Interface substitutions in an antibody Fv modelled against a DUF4314 protein

The starting design was an antibody Fv, made of heavy-chain (HC) and light-chain (LC) variable domains, that could not be placed reliably on its target, a DUF4314 domain-containing protein from the Parcubacteria group. Every structure and binding effect described here was computed, and none was measured.

Target sequence: MPTFLSDVPWEKLRVGQKVRSVLGNIGIITKLFMDRGEPTIEIRWEGIEHSSVIYHYWGEHIIFEEKL

Starting design: VH: QVQLQQSGAELMKPGASVKISCKATGYTFTRRPMAWVKQRPGHGLEWIGEIKLKNGLTNYNEKFKGKATFTADTSSNTAYMQLSSLTSEDSAVYYCARPTKYIQGYAYWGQGTTLTVSS VL: DIQMTQTTSSLSASLGDRVTISCRASQDIIGELNWYQQKPDGTVKLLIYYAAFLHSGVPSRFSGSGSGTDYSLTISNLEQEDIATYFCQQDFTTSWTFGGGTKLEIK

Computed backbone of the complex, before any changes:
């Protein structure tokens, strides 16, 4: 069973960690910040010019590719 | 099953304020926020913003800052949106909506509250 | 903000038809797109999430597809109850936006 990004404790996330969308896109965490108190993640996707910005709890469709 | 029940239609005069409620039943408030959405005839759906019900933190669409104010009462499982300084541009149907665990998108919607602002 | 464009605002089709409703994003959103149905009485339901996943209780005649900037909702074997307006919505960023909607009528 893969580890979803939303299931990784916020405090263990780091810039540079690898993720994958459920559709197979490869991404890297490029920013971790609080958006008005809400843990928020910026992800740069391979081959895609723009980054996605999601709340940590929305990361239920993003696979965490690093060993915890 | 979560249900979102909104307060009834409002007829208001320009310059007044109105408060619309959205009561959740069948489930307690979750980590995921409650969103508010505006629909004017011919303008589609417009995201107003959201409130995280556990801690009261809000995120507003810049367009609605100063117009909309969100609050919540966790003891009654009810979210509120206040619209201030009403104009005819505020005449719309307003929805509350929320996601559920593991599903992107707004899986639950209130029935809508019609606001009419007329002189 | 990411603009979501549904160029067809209104569409007429016959019962039993296959219809396709298009949605274009102003940038690549990697399938982070949802579809909603709004009935004439105002009731809104989630149909499709993450471009292609069918929400629980939605008839299998609904399907979603697309990638990058171009997405589609397809309704096979059109039924009377499918009279509605269909909206796409992106959640690629925290500044969520909707398409303008496509009103479907049965002729």
């Amino acid at each position: 069973m893969p580890t979803f990004l939303s299931d990784v404790p916020w405090e263990k996330l780091r810039v540079g960690q690898k993720v994958r969308s459920v559709l197979g896109n490869i991404g890297i965490i490029t920013k971790l910040f609080m958006d008005r108190g809400e843990p928020t993640i910026e992800i740069r996707w391979e081959g895609i010019e723009h980054s996605s910005v999601i709340y940590h709890y929305w990361g239920e469709h993003i696979i965490f590719e690093e060993k915890l | 099953q979560v249900q979102l029940q909104q307060s009834g239609a409002e007829l208001m005069k320009p310059g007044a304020s109105v408060k619309i409620s959205c009561k959740a039943t069948g489930y307690t408030f979750t980590r995921r926020p409650m969103a508010w959405v505006k629909q004017r005839p011919g303008h589609g759906l417009e995201w107003i913003g959201e409130i995280k019900l556990k801690n009261g933190l809000t995120n507003y669409n810049e367009k609605f800052k100063g117009k909309a104010t969100f609050t919540a009462d966790t003891s009654s499982n009810t979210a509120y949106m206040q619209l201030s300084s009403l104009t005819s541009e505020d005449s719309a149907v307003y929805y509350c909506a929320r996601p559920t665990k593991y599903i992107q998108g707004y899986a639950y919607w209130g029935q809508g509250t019609t606001l009419t602002v007329s002189s | 903000d990411i603009q979501m464009t549904q160029t067809t605002s209104s569409l007429s089709a016959s019962l039993g038809d296959r219809v396709t409703i298009s949605c274009r994003a102003s940038q690549d959103i990697i399938g982070e797109l949802n579809w909603y149905q709004q009935k004439p009485d105002g009731t809104v339901k989630l149909l499709i999430y993450y471009a292609a996943f069918l929400h629980s209780g939605v008839p299998s005649r609904f399907s979603g597809s697309g990638s990058g900037t171009d997405y589609s909702l397809t309704i096979s074997n059109l039924e009377q109850e499918d009279i509605a307006t269909y909206f796409c919505q992106q959640d690629f960023t925290t500044s969520w936006t909707f398409g303008g909607g496509t009103k479907l009528e049965i002729k």

Residues were numbered sequentially along each chain, and those without an HC or LC label belong to the target. Each design was built from, and compared with, the best one so far, called the parent.

According to the prediction, HC P33->D with HC N59->F made the Fv worse at holding the target. The pair put a charge into CDR-H1 and an aromatic ring into CDR-H2. Neither parent nor variant had a dependable pose, so contacts could not explain the result, and both substitutions were dropped.

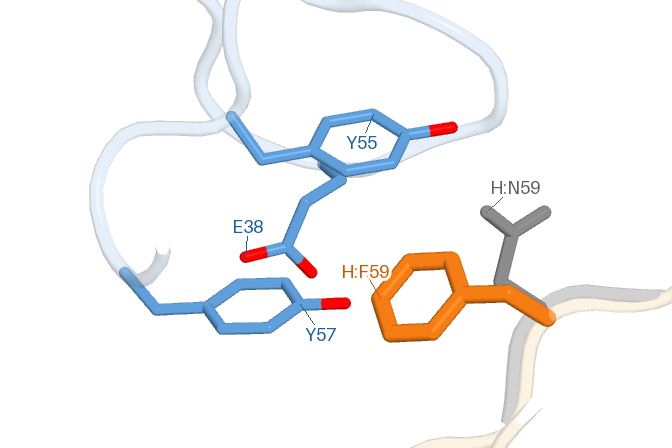
HC N59->F near target E38, Y55 and Y57, with the parent laid onto the variant's pose (old side chain gray, new one orange, target residues blue). Throughout, dashed lines are the polar contacts of just the one model drawn; the discussion ignores those that don't recur across predictions.

For the variant with HC Y102->R and LC E32->F, predicted binding improved greatly. The Fv now adopted a defined pose. In CDR-H3, HC R102 formed a salt bridge with target D7, lay against E60 and made a backbone hydrogen bond to it. In CDR-L1, LC F32 rested on target W45. A cation plausibly suited the acidic patch, and a phenyl ring the tryptophan, although their contributions were not separated. This design became the parent.

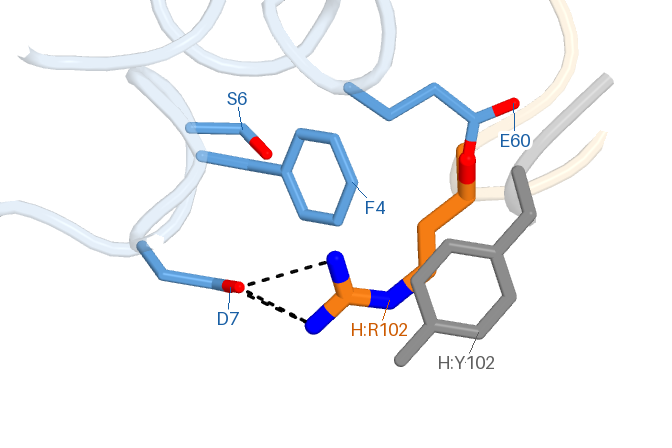
HC Y102->R with target F4, S6, D7 and E60.

Following HC P33->A, the Fv was expected to bind about as tightly as the parent. The proline ring had lain against target Y57, which the smaller alanine only grazed. Elsewhere, LC F92 and LC T93 gained hydrogen bonds to S52 and V53, respectively, perhaps offsetting the lost packing. Proline was retained.

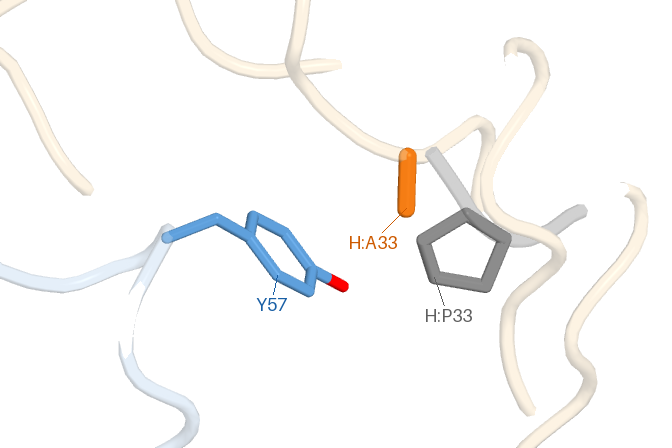
HC P33->A beside target Y57.

Judged against the parent, HC R102->Q conferred diminished binding in the model. Glutamine lost the salt bridge to target D7 and the hydrogen bond to E60, keeping only a marginal contact with the latter. A shorter, neutral side chain was apparently a poor match for these carboxylates, and arginine stayed.

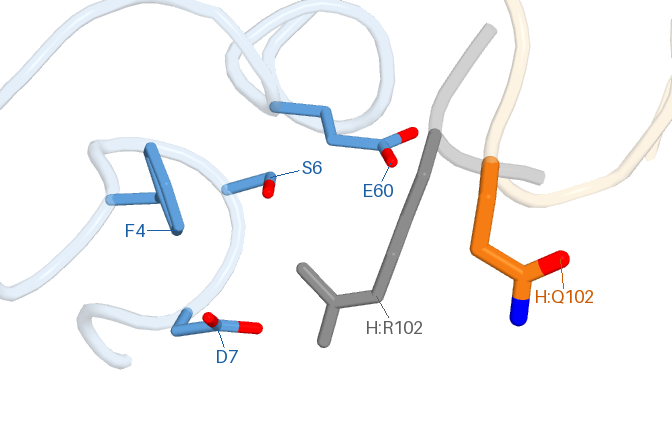
HC R102->Q with target F4, S6, D7 and E60.

LC F92->L left the predicted hold on the target much as it was. In CDR-L3, phenylalanine had covered target W45, H50, S51 and S52, with a main-chain hydrogen bond to V53. Leucine packed only against H50 and made a backbone hydrogen bond to S52. CDR-H1 also rearranged its contacts around Y57 and W58, which may have compensated, though packing on E38 and Y55 was lost. The parent was kept.

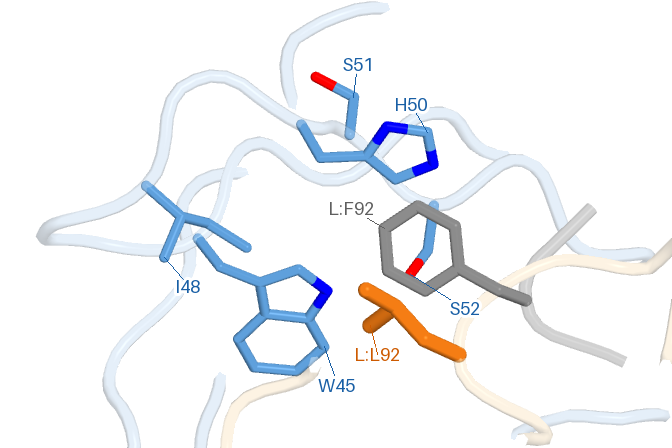
LC F92->L among target W45, I48, H50, S51 and S52.

The combination of LC T93->L and LC T94->D was classed by the calculation as affinity-reducing. In CDR-L3, leucine merely traded a glancing contact with target V53 for one with S51. Aspartate gave up threonine's packing against Y55 and found no stable partner. New CDR-H2 contacts with E38 and Y55 seemed insufficient to make up for this, and the pair was discarded.

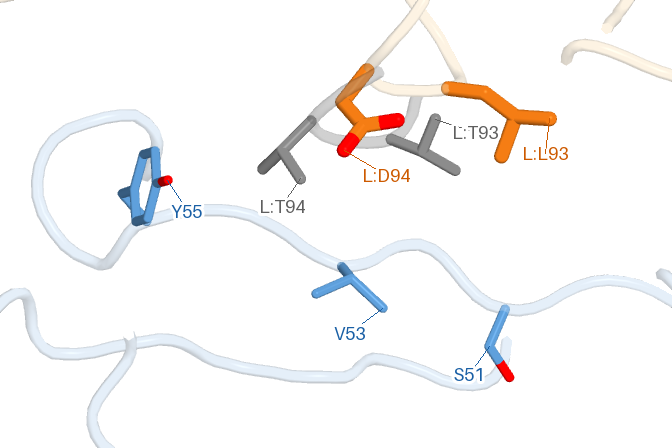
LC T93->L and LC T94->D with target S51, V53 and Y55.

LC T94->D alone, according to the prediction, also made the Fv worse at holding the target. Contact with target Y55 again disappeared, and although the aspartate reached W58, it sat close to D35. Repulsion between the carboxylates was a likely contributor, and this substitution could have accounted for the preceding decline. It was not adopted.

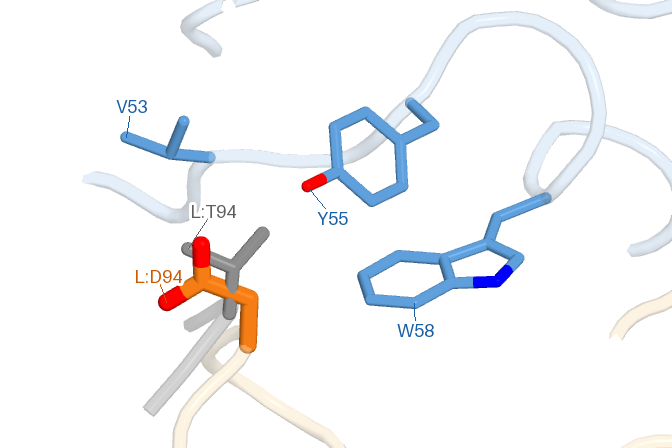
LC T94->D with target V53, Y55 and W58.

For the LC T93->S variant, modelled binding improved. Threonine had only brushed target V53, whereas serine hydrogen-bonded to its backbone, and neighbouring LC F92 gained a backbone hydrogen bond to S52. Removing the methyl group may have helped the loop settle against this target strand. Both bonds had also appeared with HC P33->A without a net benefit, however, so they were at most a partial explanation. This design became the parent.

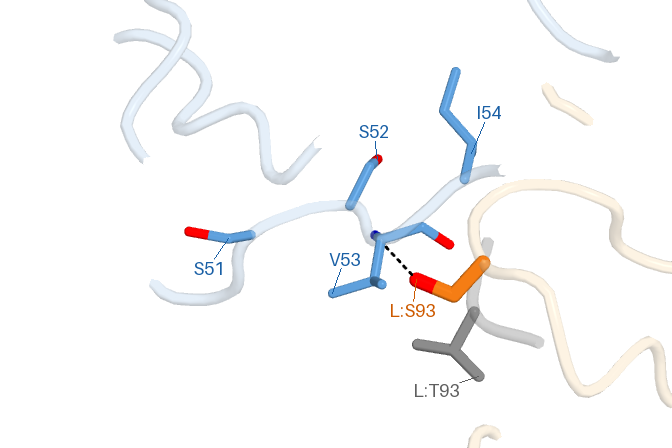
LC T93->S alongside target S51, S52, V53 and I54.

Following HC R102->H, the Fv was predicted to bind less tightly. Arginine had contacted target F4, paired with D7 and made a backbone hydrogen bond to E60, while histidine scarcely reached E60. LC F32 also lost its contact with S21. Histidine is shorter and mostly uncharged at neutral pH, so, like glutamine, it suggested a need for reach and positive charge. Arginine was retained.

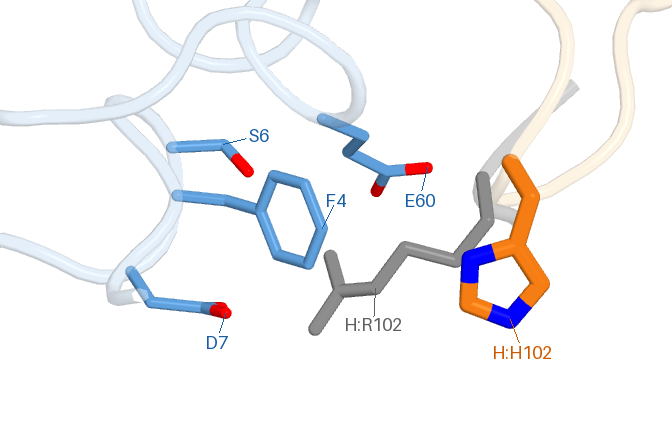
HC R102->H with target F4, S6, D7 and E60.

Relative to the parent, HC R32->Y with LC T94->D conferred greatly diminished predicted binding. The variant could no longer be positioned with confidence. In the parent, HC R32 in CDR-H1 had formed a salt bridge with target E60, and LC T94 had touched Y55 and shared a main-chain hydrogen bond with V53. Losing the salt bridge may have compounded the cost of the aspartate, but the tyrosine was never tested alone. Neither was kept.

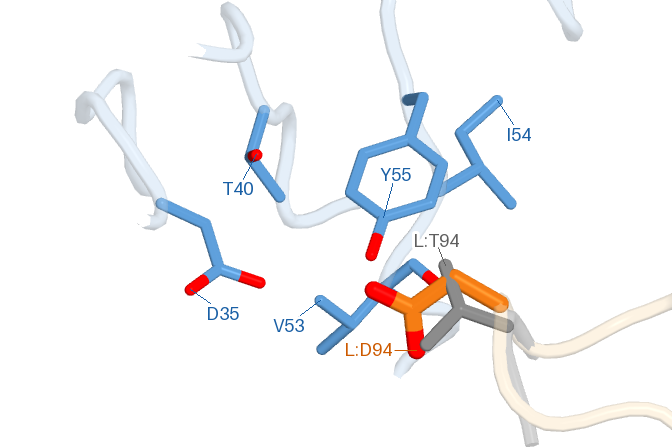
LC T94->D with target D35, T40, V53, I54 and Y55, the variant laid onto the parent's pose.

HC Q104->P left the computed hold on the target tighter. This CDR-H3 glutamine had contacted target W58 and H61 and hydrogen-bonded to H61, whereas proline kept only the H61 packing. Elsewhere, new contacts formed with E38, L23 and S52, while HC N59 lost a hydrogen bond to Y55 and LC F32 lost contact with H61. The local contacts did not explain the gain, though proline may have stiffened the loop in a useful shape. This design became the parent.

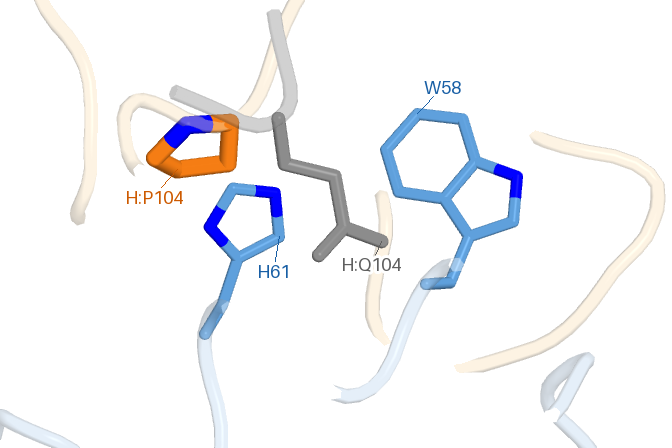
HC Q104->P next to target W58 and H61.

LC I30->V was classed as strongly affinity-reducing in the prediction. In CDR-L1, isoleucine had fitted against target N25, W45 and I48, and valine, one carbon smaller, no longer reached I48. The pose also shifted, breaking the HC R32 salt bridge with E60 and the contacts of HC P33 and HC E50 with Y57, while CDR-H2 met R36. The isoleucine may therefore have helped to orient the Fv, and it was retained.

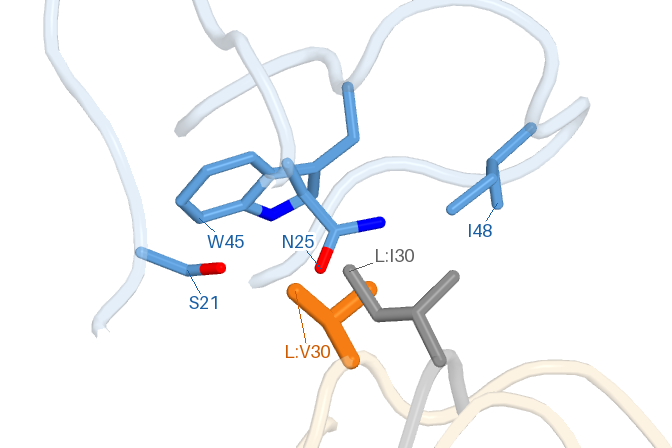
LC I30->V with target S21, N25, W45 and I48.

The prediction indicated that LC S95->P made the Fv worse at holding the target. Neither residue at this CDR-L3 position touched the target consistently. Adjacent LC T94, however, lost its packing against target V53 and its hydrogen bond to Y55, while gaining a bond to the V53 backbone. Proline's restricted geometry probably acted indirectly, by reshaping the loop. Serine stayed.

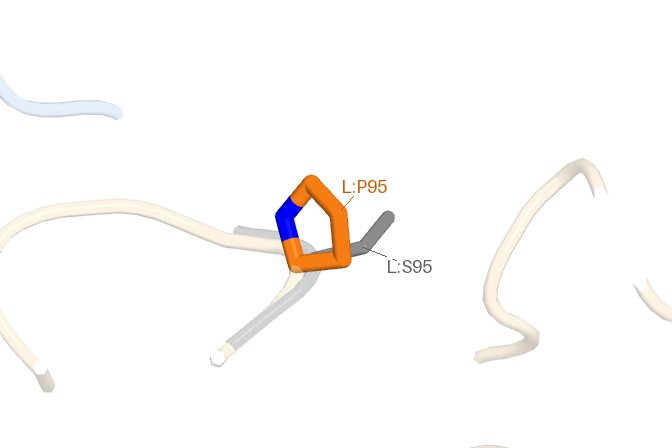
LC S95->P, with no target residue near enough to be drawn.

For the LC I30->W variant, expected binding deteriorated sharply. No reliable pose remained, so the new contacts were unknown. The indole was presumably too bulky for the space that isoleucine had occupied among target N25, W45 and I48. Together with the valine result, this suggested a narrow tolerance for size, and the parent stood.

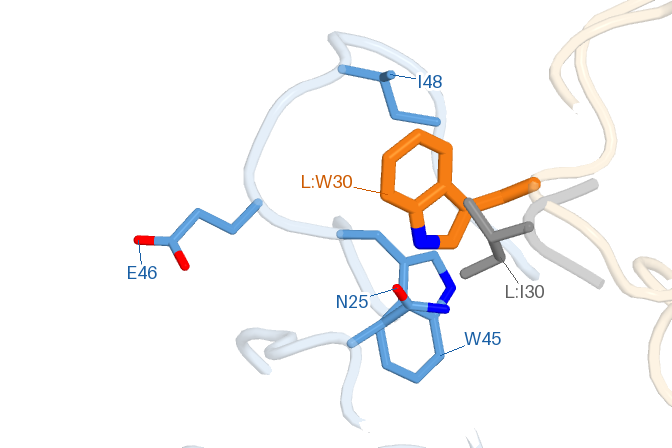
LC I30->W with target N25, W45, E46 and I48.

Judged against the parent, HC T100->G with LC I30->V conferred weaker modelled binding. Valine again fell short of target I48, and HC N59 lost its packing against E38 and Y55. In CDR-H3, threonine had had no lasting contact, and glycine only skimmed E60. The decline was smaller than with valine alone, so a more flexible loop may have softened it, but the pair was not adopted.

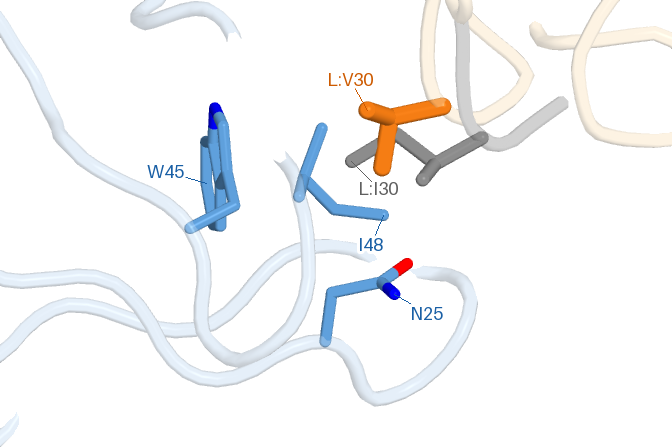
LC I30->V with target N25, W45 and I48.

HC T100->K left the predicted hold essentially as it was. Where threonine had made no consistent contact, lysine touched target E60 only lightly and formed no salt bridge. Simply adding positive charge near the acidic patch appeared insufficient, and threonine was kept.

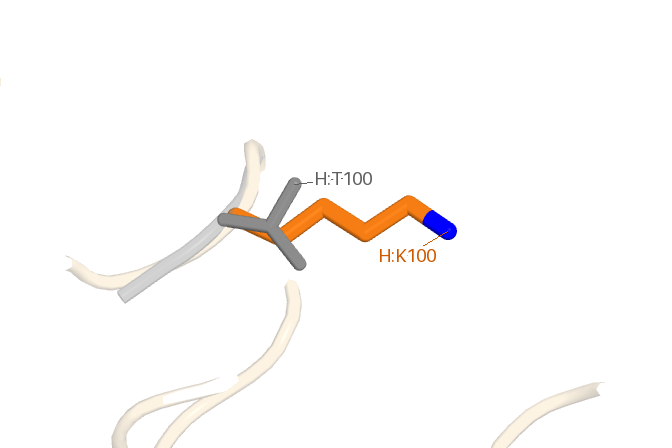
HC T100->K, with no target residue close enough to be shown.

The combination of HC K52->N, LC S93->T and LC T94->R was computed to be affinity-enhancing. In CDR-H2, asparagine replaced lysine's salt bridge to target E38 with a hydrogen bond and packing, still touching Y57, and HC N55 gained a bond to E38. The restored LC T93 kept serine's contacts with S52 and the V53 backbone, so these did not require serine. LC R94 preserved the main-chain bond to V53 and the packing against V53 and Y55, lost the hydrogen bond to Y55, and added a salt bridge with D35. That pairing was consistent with aspartate's poor showing at this position, although no single substitution could be credited. All three were carried forward.

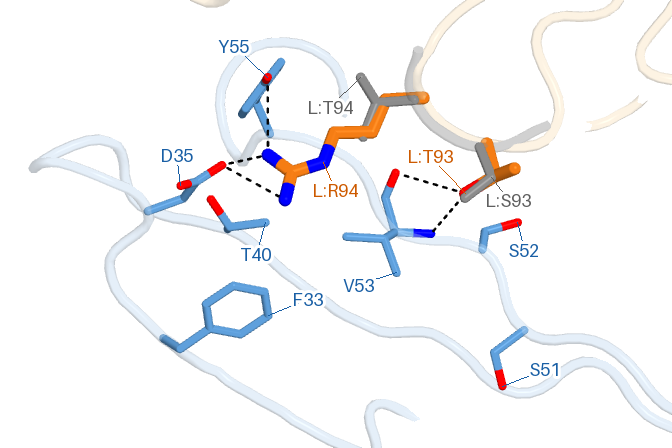
LC T94->R and LC S93->T with target F33, D35, T40, S51, S52, V53 and Y55.

This last design was the best overall, with a confidently modelled interface and far better predicted binding than the starting Fv. It differed from the start by HC K52->N, HC Y102->R, HC Q104->P, LC E32->F and LC T94->R.

Final design: VH: QVQLQQSGAELMKPGASVKISCKATGYTFTRRPMAWVKQRPGHGLEWIGEINLKNGLTNYNEKFKGKATFTADTSSNTAYMQLSSLTSEDSAVYYCARPTKRIPGYAYWGQGTTLTVSS VL: DIQMTQTTSSLSASLGDRVTISCRASQDIIGFLNWYQQKPDGTVKLLIYYAAFLHSGVPSRFSGSGSGTDYSLTISNLEQEDIATYFCQQDFTRSWTFGGGTKLEIK

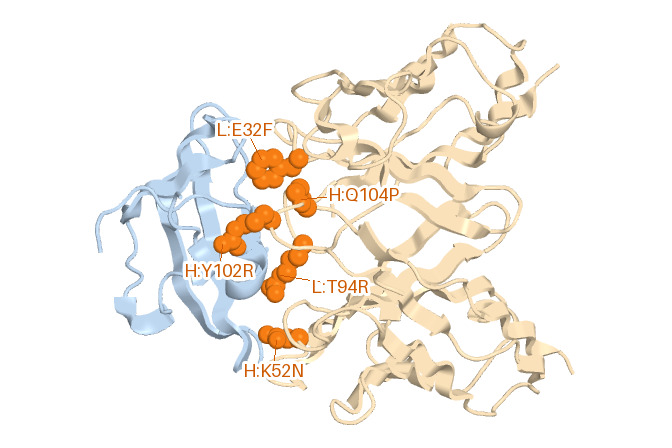
The whole final complex, with the target pale blue, the Fv pale orange and side chains that differ from the start as orange spheres.

Taken together, the predictions favored long, positively charged side chains that actually reached the target's carboxylates. The clearest case was arginine at HC 102, against D7 and E60, supported by arginines at HC 32, against E60, and LC 94, against D35. Around target W45 and I48 they favored closely fitted hydrophobic residues, namely isoleucine at LC 30 and, less certainly, phenylalanine at LC 32, while LC 92 accepted either phenylalanine or leucine. The preferred designs also had a small hydroxyl-bearing residue at LC 93 to bond with the V53 backbone, polar CDR-H2 residues facing E38, and proline at HC 104. The predictions disfavored shorter, neutral residues at HC 102, an acidic one at LC 94, a smaller or much larger one at LC 30, and proline at LC 95.